# Reading the interface of a GldH minibinder

The starting design is a 74-residue minibinder modelled against GldH, a gliding motility lipoprotein from Bacteroidota. Every structure here is computed, and every verdict on binding is inferred from those structures without any measurement.

Target sequence: MKHLSVFILILFTMISCTNHNGVYFEKSVPLEKHNWQRFHNIDFNVPVKKDKLLDFSMVFKYNEDFKDVWLPVNITFTTPGGEIRTRNYRFSLLNRKTRKKLGTTINHITTVVINIRKEMPFSANGDCVVSIEKRIPKMDTYGIVEVGLRVVESQPKAAPKEKAS

Starting binder: MELDLDDVEPLGMNWFSEIDLETGEEVVVVQVDAKDAEEARAEMEEALAEEGVDAEVDSVEYEDGSYEVRLKAA

Predicted complex (target, then binder):
Amino acid sequence: MKHLSVFILILFTMISCTNHNGVYFEKSVPLEKHNWQRFHNIDFNVPVKKDKLLDFSMVFKYNEDFKDVWLPVNITFTTPGGEIRTRNYRFSLLNRKTRKKLGTTINHITTVVINIRKEMPFSANGDCVVSIEKRIPKMDTYGIVEVGLRVVESQPKAAPKEKAS
Amino acid sequence: MELDLDDVEPLGMNWFSEIDLETGEEVVVVQVDAKDAEEARAEMEEALAEEGVDAEVDSVEYEDGSYEVRLKAA
Repeated sequence: MKHLSVFILILFTMISCTNHNGVYFEKSVPLEKHNWQRFHNIDFNVPVKKDKLLDFSMVFKYNEDFKDVWLPVNITFTTPGGEIRTRNYRFSLLNRKTRKKLGTTINHITTVVINIRKEMPFSANGDCVVSIEKRIPKMDTYGIVEVGLRVVESQPKAAPKEKAS
Repeated sequence: MELDLDDVEPLGMNWFSEIDLETGEEVVVVQVDAKDAEEARAEMEEALAEEGVDAEVDSVEYEDGSYEVRLKAA
């Protein structure tokens, strides 16, 4: 009688070990009082491998207290190969043509997944540090709920449509 | 021939800037999802015209898994 319960537990554990649709790395930083303060850089340590191409996205969650339609950030990649690359991004929070908010709003919180870089190669194994710096020229920016990083393995070739059905 | 960064914001497209180490000037690059470079250029030119941005496409390169469209002042 108890062998069925053990079998179900083992099966449940195996299901929990599956990838979330190929997610390689995902972490989020909830901001205290929904406030992103100036000089508070948000850092992620992403373990990377030589010969593995990765796609990097920022997961940005905000509420109605954040009134801007732009998200200006500096993003610095520091690779295990010693390469340091900083870009001054300007991300739009609105659809260009419709002017409607990008992303999905649930319970007054809007989540936007913003591509940073695709198919990024690495010359060495180790940690890639991704640092996100707010470039909004205010000490306090309210209404920012969470800043996260989502990394997936790149899909440079078209996948077969066997799963489309 | 210097592009004013404030003129790019009306595009409503994701972009970044970086400093050209040879000139010291800020270069604007727009990230465009397209099937090829010709479509990326066409989409960028459409957006520039629709929003009235006084800029031209300088180059289109496939890098990091997307088309990067470099802008210059018109």

The binder lays its first strand alongside a target strand, with Trp15 and Ser17 making backbone hydrogen bonds to the target's Arg90 and Asn88. The binder's Trp15 and Glu9 rest against the target's Trp70, while its Phe16 lies on Arg87 and Tyr89. Around this pairing, acidic binder residues meet the target's Arg85, Arg87, Arg96, Lys97 and Arg117.

Each mutant is compared with the working design, the best so far, which is replaced only when a mutant comes out ahead.

## 1. E51D/E63Y

Is E51D/E63Y a stronger binder than the starting design?

Prediction: No, weaker. The binder's Glu63, in the third strand, forms a salt bridge with the target's Arg85 that neutral tyrosine cannot reproduce. Glu51, in the second helix, only grazes the target's Arg96. The mutant cannot be placed reliably, so its contacts are unknown and the lost charge pair is only a possible cause.

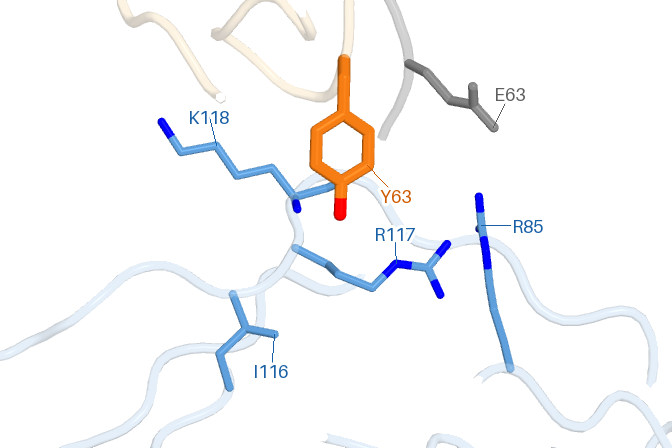
E63Y, laid onto the earlier design's pose, near Arg85, Arg117 and Lys118, with the old side chain gray, the new one orange and target residues blue. Throughout, dashed lines are the polar contacts of just the one model drawn; the discussion ignores those that don't recur across predictions.

## 2. W15F/E26R

How does W15F/E26R stack up against the working design?

Prediction: Far ahead of it. Phe15 keeps tryptophan's packing on the target's Trp70 and Arg90, along with the backbone bond. In the binder's first helix, Leu5 now reaches Arg90 and Glu9 forms a salt bridge with it. The smaller ring may let that helix settle closer, although E26R, which makes no lasting contact from the second strand, could also contribute. Both swaps are carried forward.

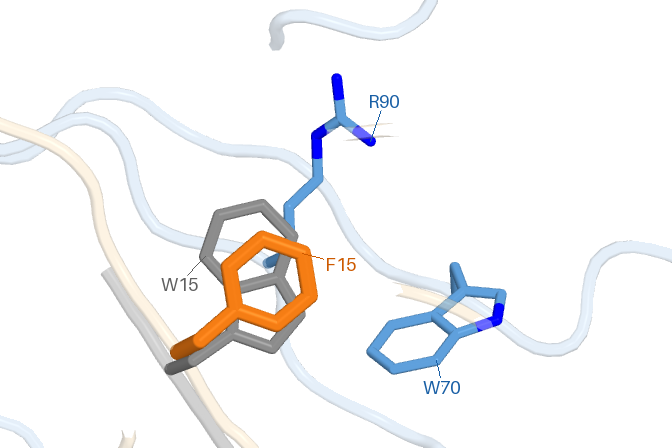
W15F beside the target's Trp70 and Arg90.

## 3. M13Q/F15Y/E51K

Can you tell me whether M13Q/F15Y/E51K improves affinity?

Prediction: No, affinity drops sharply. Loop residue 13 trades packing on the target's Arg96 for hydrogen bonds to the backbone of Leu94 and Arg96, and Tyr15 adds a hydrogen bond to Arg90. However, the pose shifts, Lys51 loses glutamate's salt bridge to Arg96, and the binder's Glu50 loses its own. A positive charge facing this arginine is a plausible liability, though the three swaps are not separated.

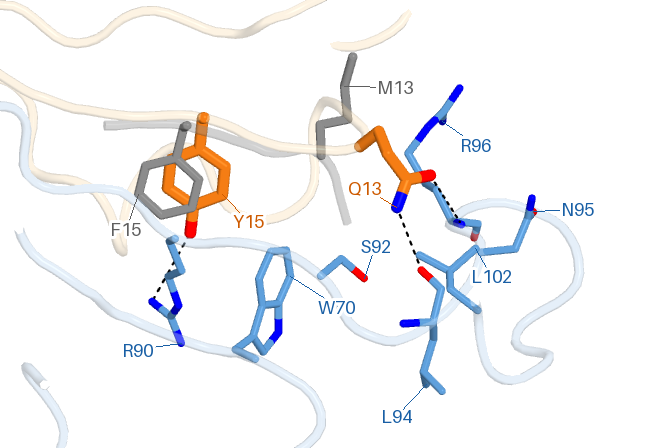
F15Y and M13Q with the target's Trp70, Arg90, Leu94 and Arg96.

## 4. L5P

Does L5P make a stronger binder than the working design?

Prediction: Yes, stronger. Leu5 packs against the target's Arg90, whereas proline merely brushes it. Elsewhere, the binder's Arg26 gains a hydrogen bond to the target's Asn88. Proline restricts the backbone and often suits the start of a helix, which may matter more here than direct contact. L5P joins the working design.

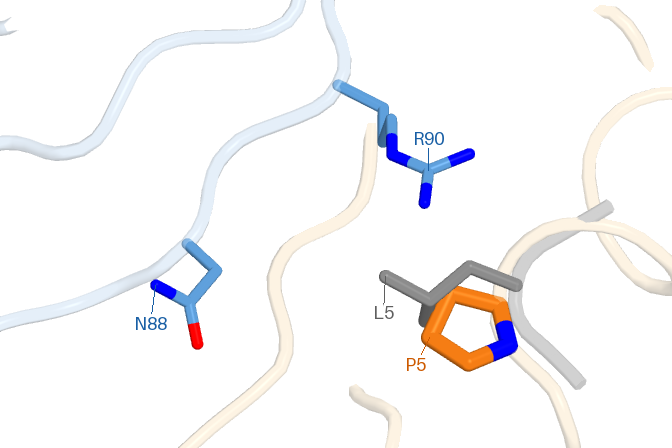
L5P near the target's Asn88 and Arg90.

## 5. E9R/E50D

Where does E9R/E50D stand against the working design?

Prediction: Far behind it. Arg9 still lies on the target's Trp70 but forfeits the salt bridge to Arg90, as does the binder's Asp6. The shorter Asp50 holds the target's Arg96 but lets go of Lys97, and the backbone hydrogen bond from the binder's Leu11 to Arg96 disappears. Repulsion between Arg9 and Arg90 is a likely contributor.

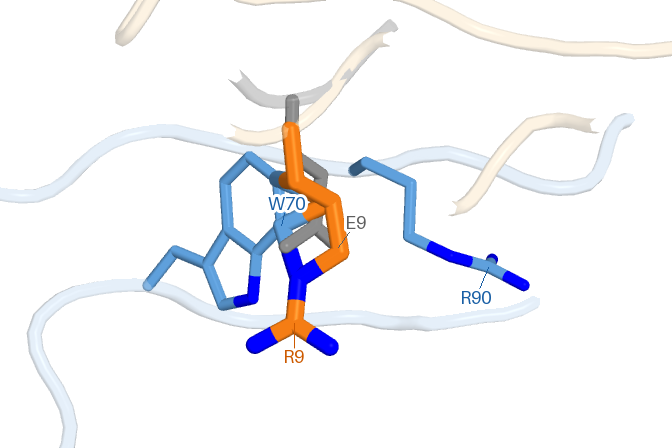
E9R beside the target's Trp70 and Arg90.

## 6. E9A/F15Y

Does E9A/F15Y improve affinity for the target?

Prediction: No, affinity drops. Alanine is too short and uncharged to replace Glu9 against the target's Trp70 and Arg90. Tyr15 hydrogen-bonds to Arg90 but no longer packs on Trp70, and the binder's Leu11 loses its bond to Arg96. The new hydrogen bond apparently cannot make up for these losses.

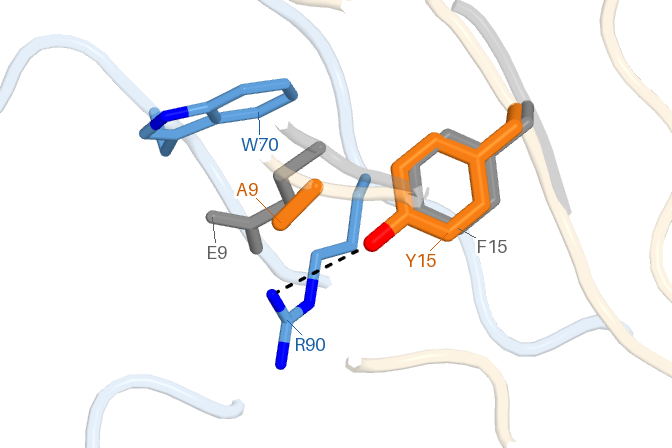
F15Y and E9A with the target's Trp70 and Arg90.

## 7. Q31M

Is Q31M a stronger binder than the working design?

Prediction: No, about equivalent. Gln31, in the binder's second strand, hydrogen-bonds to the backbone of the target's Ile116. Methionine gives that up and leans on the target's Tyr89 instead. A polar contact seems to be exchanged for a nonpolar one of similar worth, and Gln31 stays.

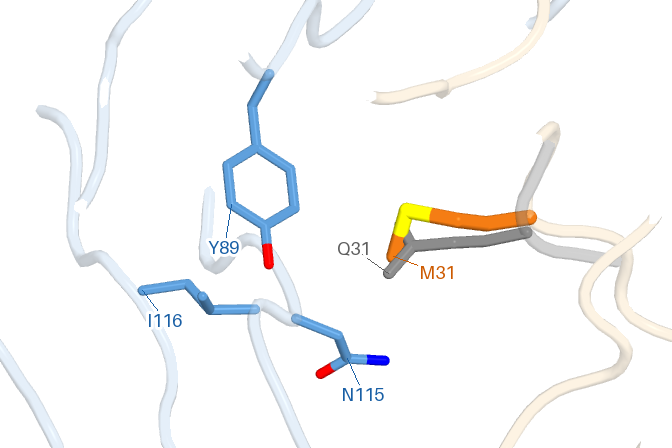
Q31M among the target's Tyr89, Asn115 and Ile116.

## 8. F15M/D64N

How does F15M/D64N compare with the working design?

Prediction: Far behind it. Met15 keeps the backbone pairing but loses the ring's packing on the target's Trp70 and Arg90. In a binder loop, Asn64 keeps its backbone bond to the target's Lys118 but, lacking aspartate's charge, loses salt bridges to Arg87 and Arg117. Either loss could be costly, and backbone bonds alone appear insufficient.

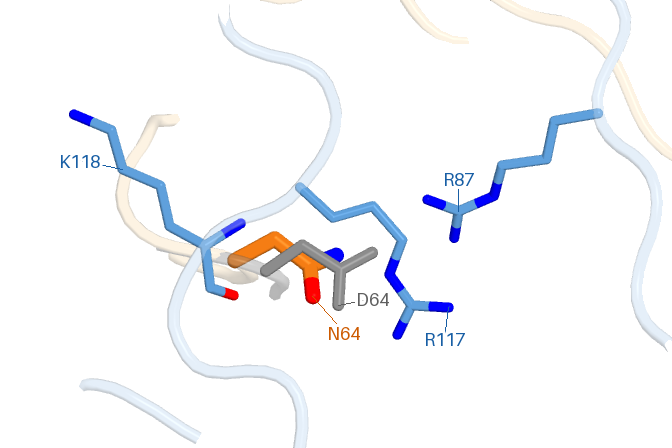
D64N with the target's Arg87, Arg117 and Lys118.

## 9. E9R/Y62L/E68Q

Could you say whether E9R/Y62L/E68Q raises affinity?

Prediction: No, affinity falls. Arg9 again touches the target's Trp70 without bridging to Arg90. In the third strand, Leu62 has no hydroxyl to maintain tyrosine's hydrogen bonds to the target's Glu119 and Lys157. In the fourth, Gln68 gives up a salt bridge to Arg87. Each swap removes polar contacts, so none can be singled out.

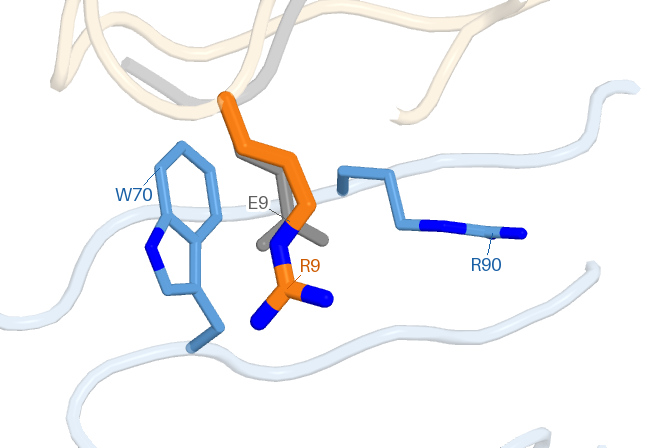
E9R next to the target's Trp70 and Arg90.

## 10. D6K/R26K

Does D6K/R26K bind more strongly than the working design?

Prediction: No, about the same. Lys6 loses aspartate's salt bridge to the target's Arg90, and Lys26 loses arginine's hydrogen bond to Asn88. Meanwhile the binder's Asp64 picks up a salt bridge with Arg85. The lost contacts may be peripheral, or the new one may offset them. Neither swap is kept.

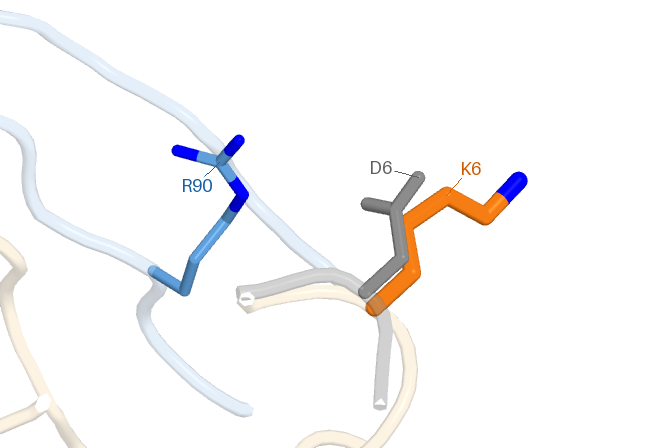
D6K near the target's Arg90.

## 11. F15Y/R26L

How does F15Y/R26L stack up against the working design?

Prediction: Roughly level. Here Tyr15 preserves the packing on the target's Trp70 and Arg90 and adds a hydrogen bond to Arg90, while Leu26 drops the bond to Asn88. Tyrosine therefore looks tolerable, which suggests that its partner swaps mattered in mutants 3 and 6. The working design retains Phe15 and Arg26.

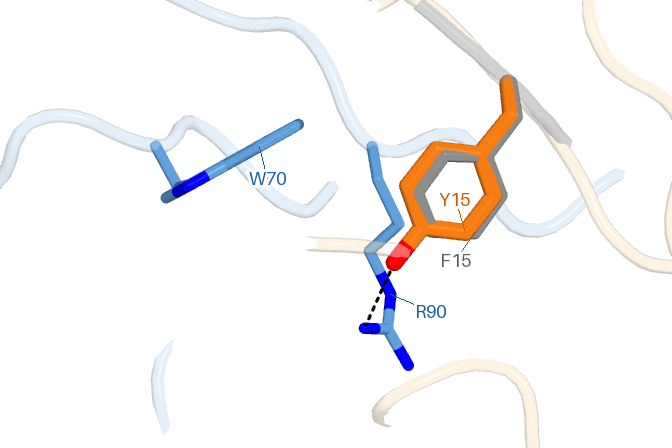
F15Y against the target's Trp70 and Arg90.

## 12. N14I/E18L/R26K

Does affinity improve with N14I/E18L/R26K?

Prediction: No, it drops steeply. Ile14, just before the binder's first strand, still packs on the target's Phe91 but cannot make asparagine's hydrogen bond to the Ser92 backbone. Leu18 loses both packing and a salt bridge with Arg87. New bridges to Lys118 and Arg85 do not rescue the mutant. Since R26K also appears in a level mutant, the nonpolar swaps at either end of the strand are the likelier causes.

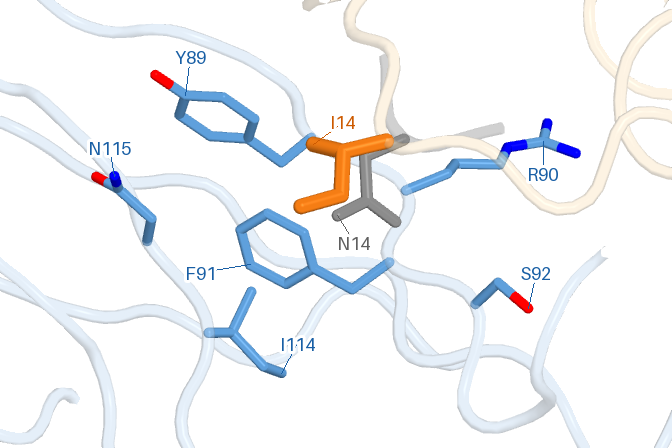
N14I with the target's Tyr89, Phe91 and Ser92.

## 13. F15K

Is F15K a stronger binder than the working design?

Prediction: No, much weaker. Lysine keeps the backbone bond and some packing with the target's Arg90 but leaves Trp70. The binder's Leu11 and Glu51 also release Arg96, and its Arg26 releases Asn88. This lone swap shows how sensitive position 15 is, probably through both the missing ring and the positive charge placed beside an arginine.

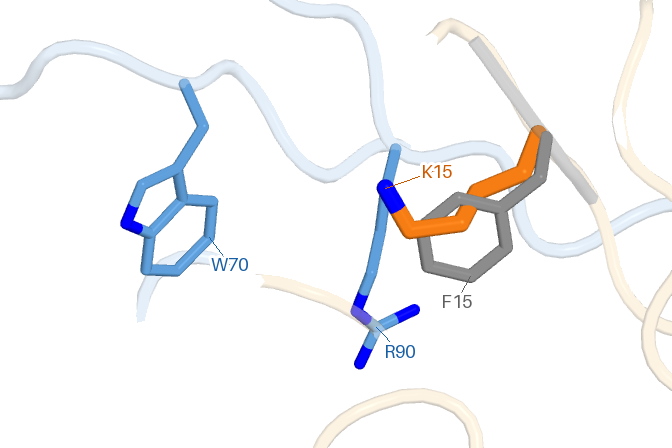
F15K beside the target's Trp70 and Arg90.

## 14. L11Y

Where does L11Y stand relative to the working design?

Prediction: Far behind it. Leu11, in the first helix, makes a backbone hydrogen bond to the target's Arg96. With tyrosine that bond is gone, and the residue only skims Trp70 and Arg96. The binder's Glu51 also loses its bridge to Arg96. The bulkier ring may keep the backbone from seating properly.

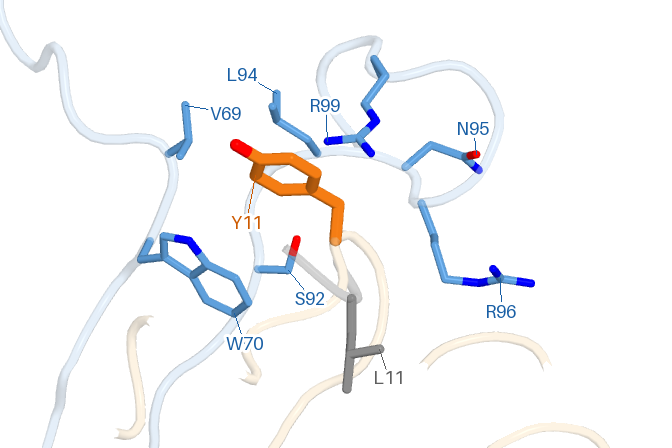
L11Y, with the old binder laid onto the new pose, near the target's Trp70, Leu94 and Arg96.

## 15. F15Q/G65M/E68G

Can you tell me whether F15Q/G65M/E68G improves affinity?

Prediction: No, affinity drops sharply. Gln15 stays on the target's Arg90 but loses Trp70, and Gly68 has no side chain to bridge to Arg87. Met65 gains packing on the target's Glu119, yet the binder's neighbouring Asp64 loses its backbone bond to Lys118. Removing glycine may distort this loop, compounding the loss of the ring.

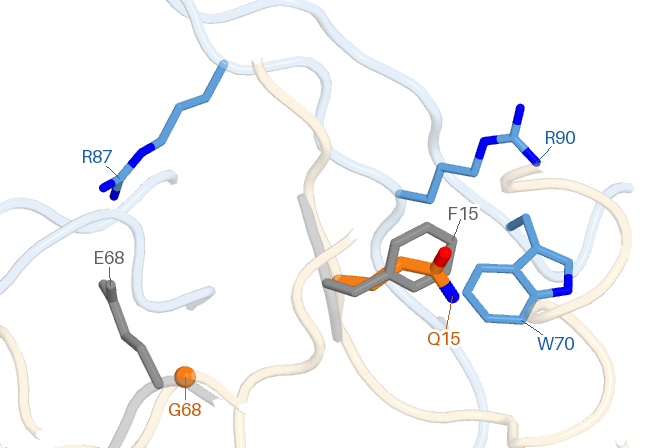
F15Q and E68G with the target's Trp70, Arg87 and Arg90.

## 16. D7A/P10K/E68H

Does D7A/P10K/E68H make a stronger binder than the working design?

Prediction: Yes, stronger. Positions 7 and 10, in the first helix, have no persistent target contact before or after. His68 gives up glutamate's salt bridge and only grazes the target's Arg87, but the binder's Glu63 now bridges to both Arg85 and Arg87. That rearrangement may help, as might a steadier helix with alanine added and a proline removed. No single swap can be credited, and all three are carried forward.

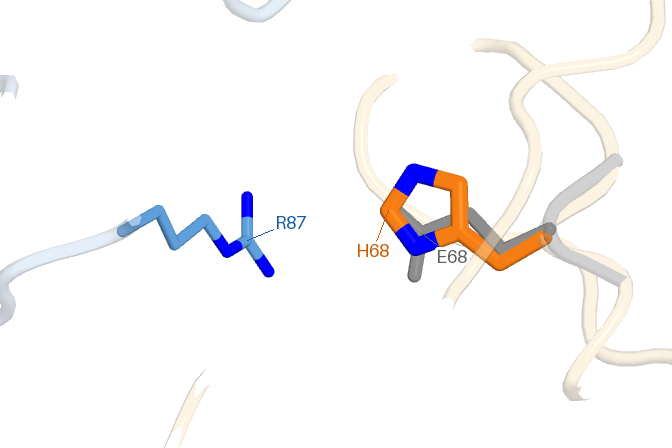
E68H next to the target's Arg87.

## 17. E9S/F15E/D36N

How does E9S/F15E/D36N fare against the working design?

Prediction: Far behind it. Ser9 touches the target's Arg90 without a salt bridge, and neither it nor Glu15 packs on Trp70. Loop residue Asn36 gains only a faint contact with the target's Ala164. Despite its complementary charge, Glu15 forms no salt bridge with Arg90, suggesting that an acid is a poor substitute for the ring.

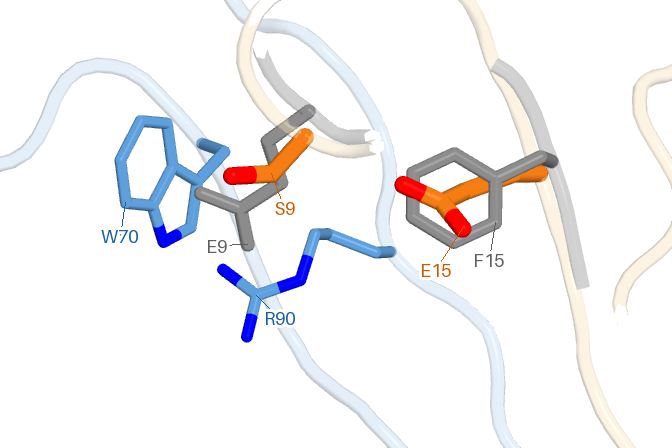
F15E and E9S with the target's Trp70 and Arg90.

## 18. P5L/F15L

Does P5L/F15L raise affinity for the target?

Prediction: No, affinity falls. The restored Leu5 makes no lasting contact, and Leu15 packs on the target's Arg90 but misses Trp70. The binder's Asp6 and Leu11 lose their bonds to Arg90 and Arg96, respectively. A nonpolar side chain may not be enough at 15, although undoing the favorable proline could itself explain the decline.

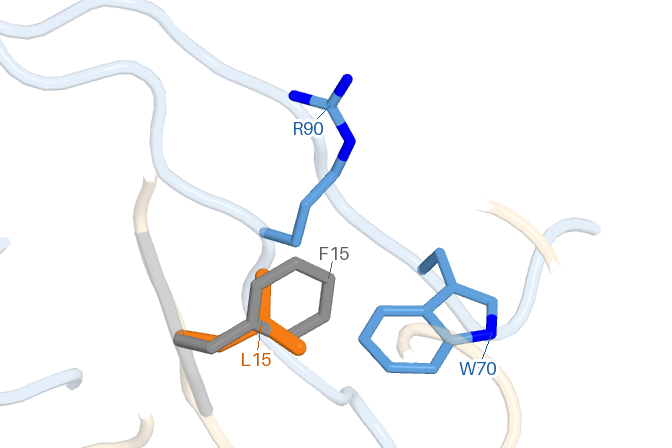
F15L beside the target's Trp70 and Arg90.

## 19. S17T

Is S17T a stronger binder than the working design?

Prediction: No, about equivalent. Threonine preserves the first strand's backbone pairing with the target's Asn88 but loses serine's additional hydrogen bond to it. That bond may be worth little, or threonine's preference for strands may compensate. Ser17 stays.

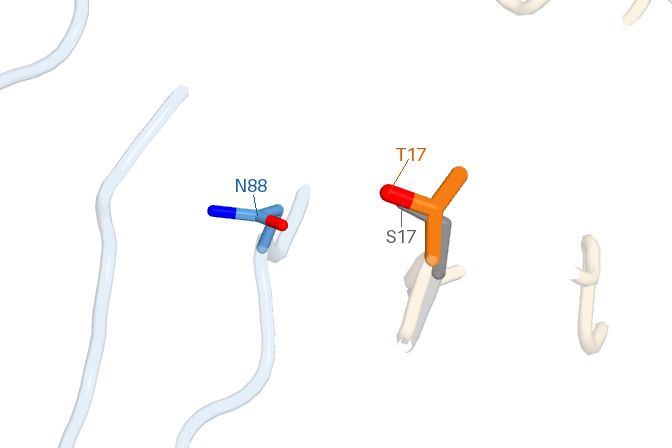
S17T with the target's Asn88.

## The resulting design

The best design is mutant 16, which carries L5P/D7A/P10K/W15F/E26R/E68H. It is predicted to bind far better than the start, with a confidently modelled interface.

Final binder: MELDPDAVEKLGMNFFSEIDLETGERVVVVQVDAKDAEEARAEMEEALAEEGVDAEVDSVEYEDGSYHVRLKAA

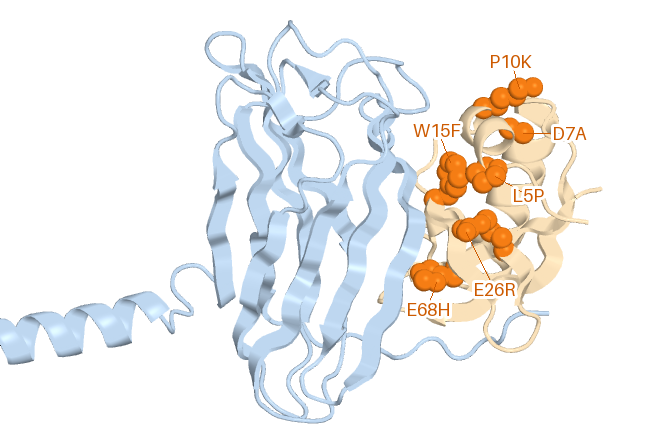
The whole final complex, with the target pale blue, the binder pale orange and side chains that differ from the start as orange spheres.

## What does GldH want from a binder?

The predictions favor a strand that pairs with the target's Asn88 and Arg90 and presents an aromatic ring to Trp70. Phenylalanine at binder position 15 serves best, and tyrosine can be tolerated. Every mutant with a nonaromatic residue there loses Trp70 packing and falls behind, though only lysine is tried alone. Flanking the ring, Asn14 hydrogen-bonds to the target's Ser92 and Phe16 packs on Arg87 and Tyr89.

They also favor acids facing the target's arginines: Glu9 at Arg90, Glu50 at Arg96, and Glu18, Glu63 and Asp64 at the patch formed by Arg85, Arg87 and Arg117. This evidence comes from combined swaps, and not every salt bridge is needed, since those from Asp6 and Glu68 can be lost without a net penalty. Proline suits binder position 5, while 17, 26 and 31 allow some variation.

The changes to avoid, on these predictions, are removing the ring at 15, putting tyrosine in place of Leu11, placing positive charge at 9 or 51, and stripping polar contacts from the ends of the paired strand.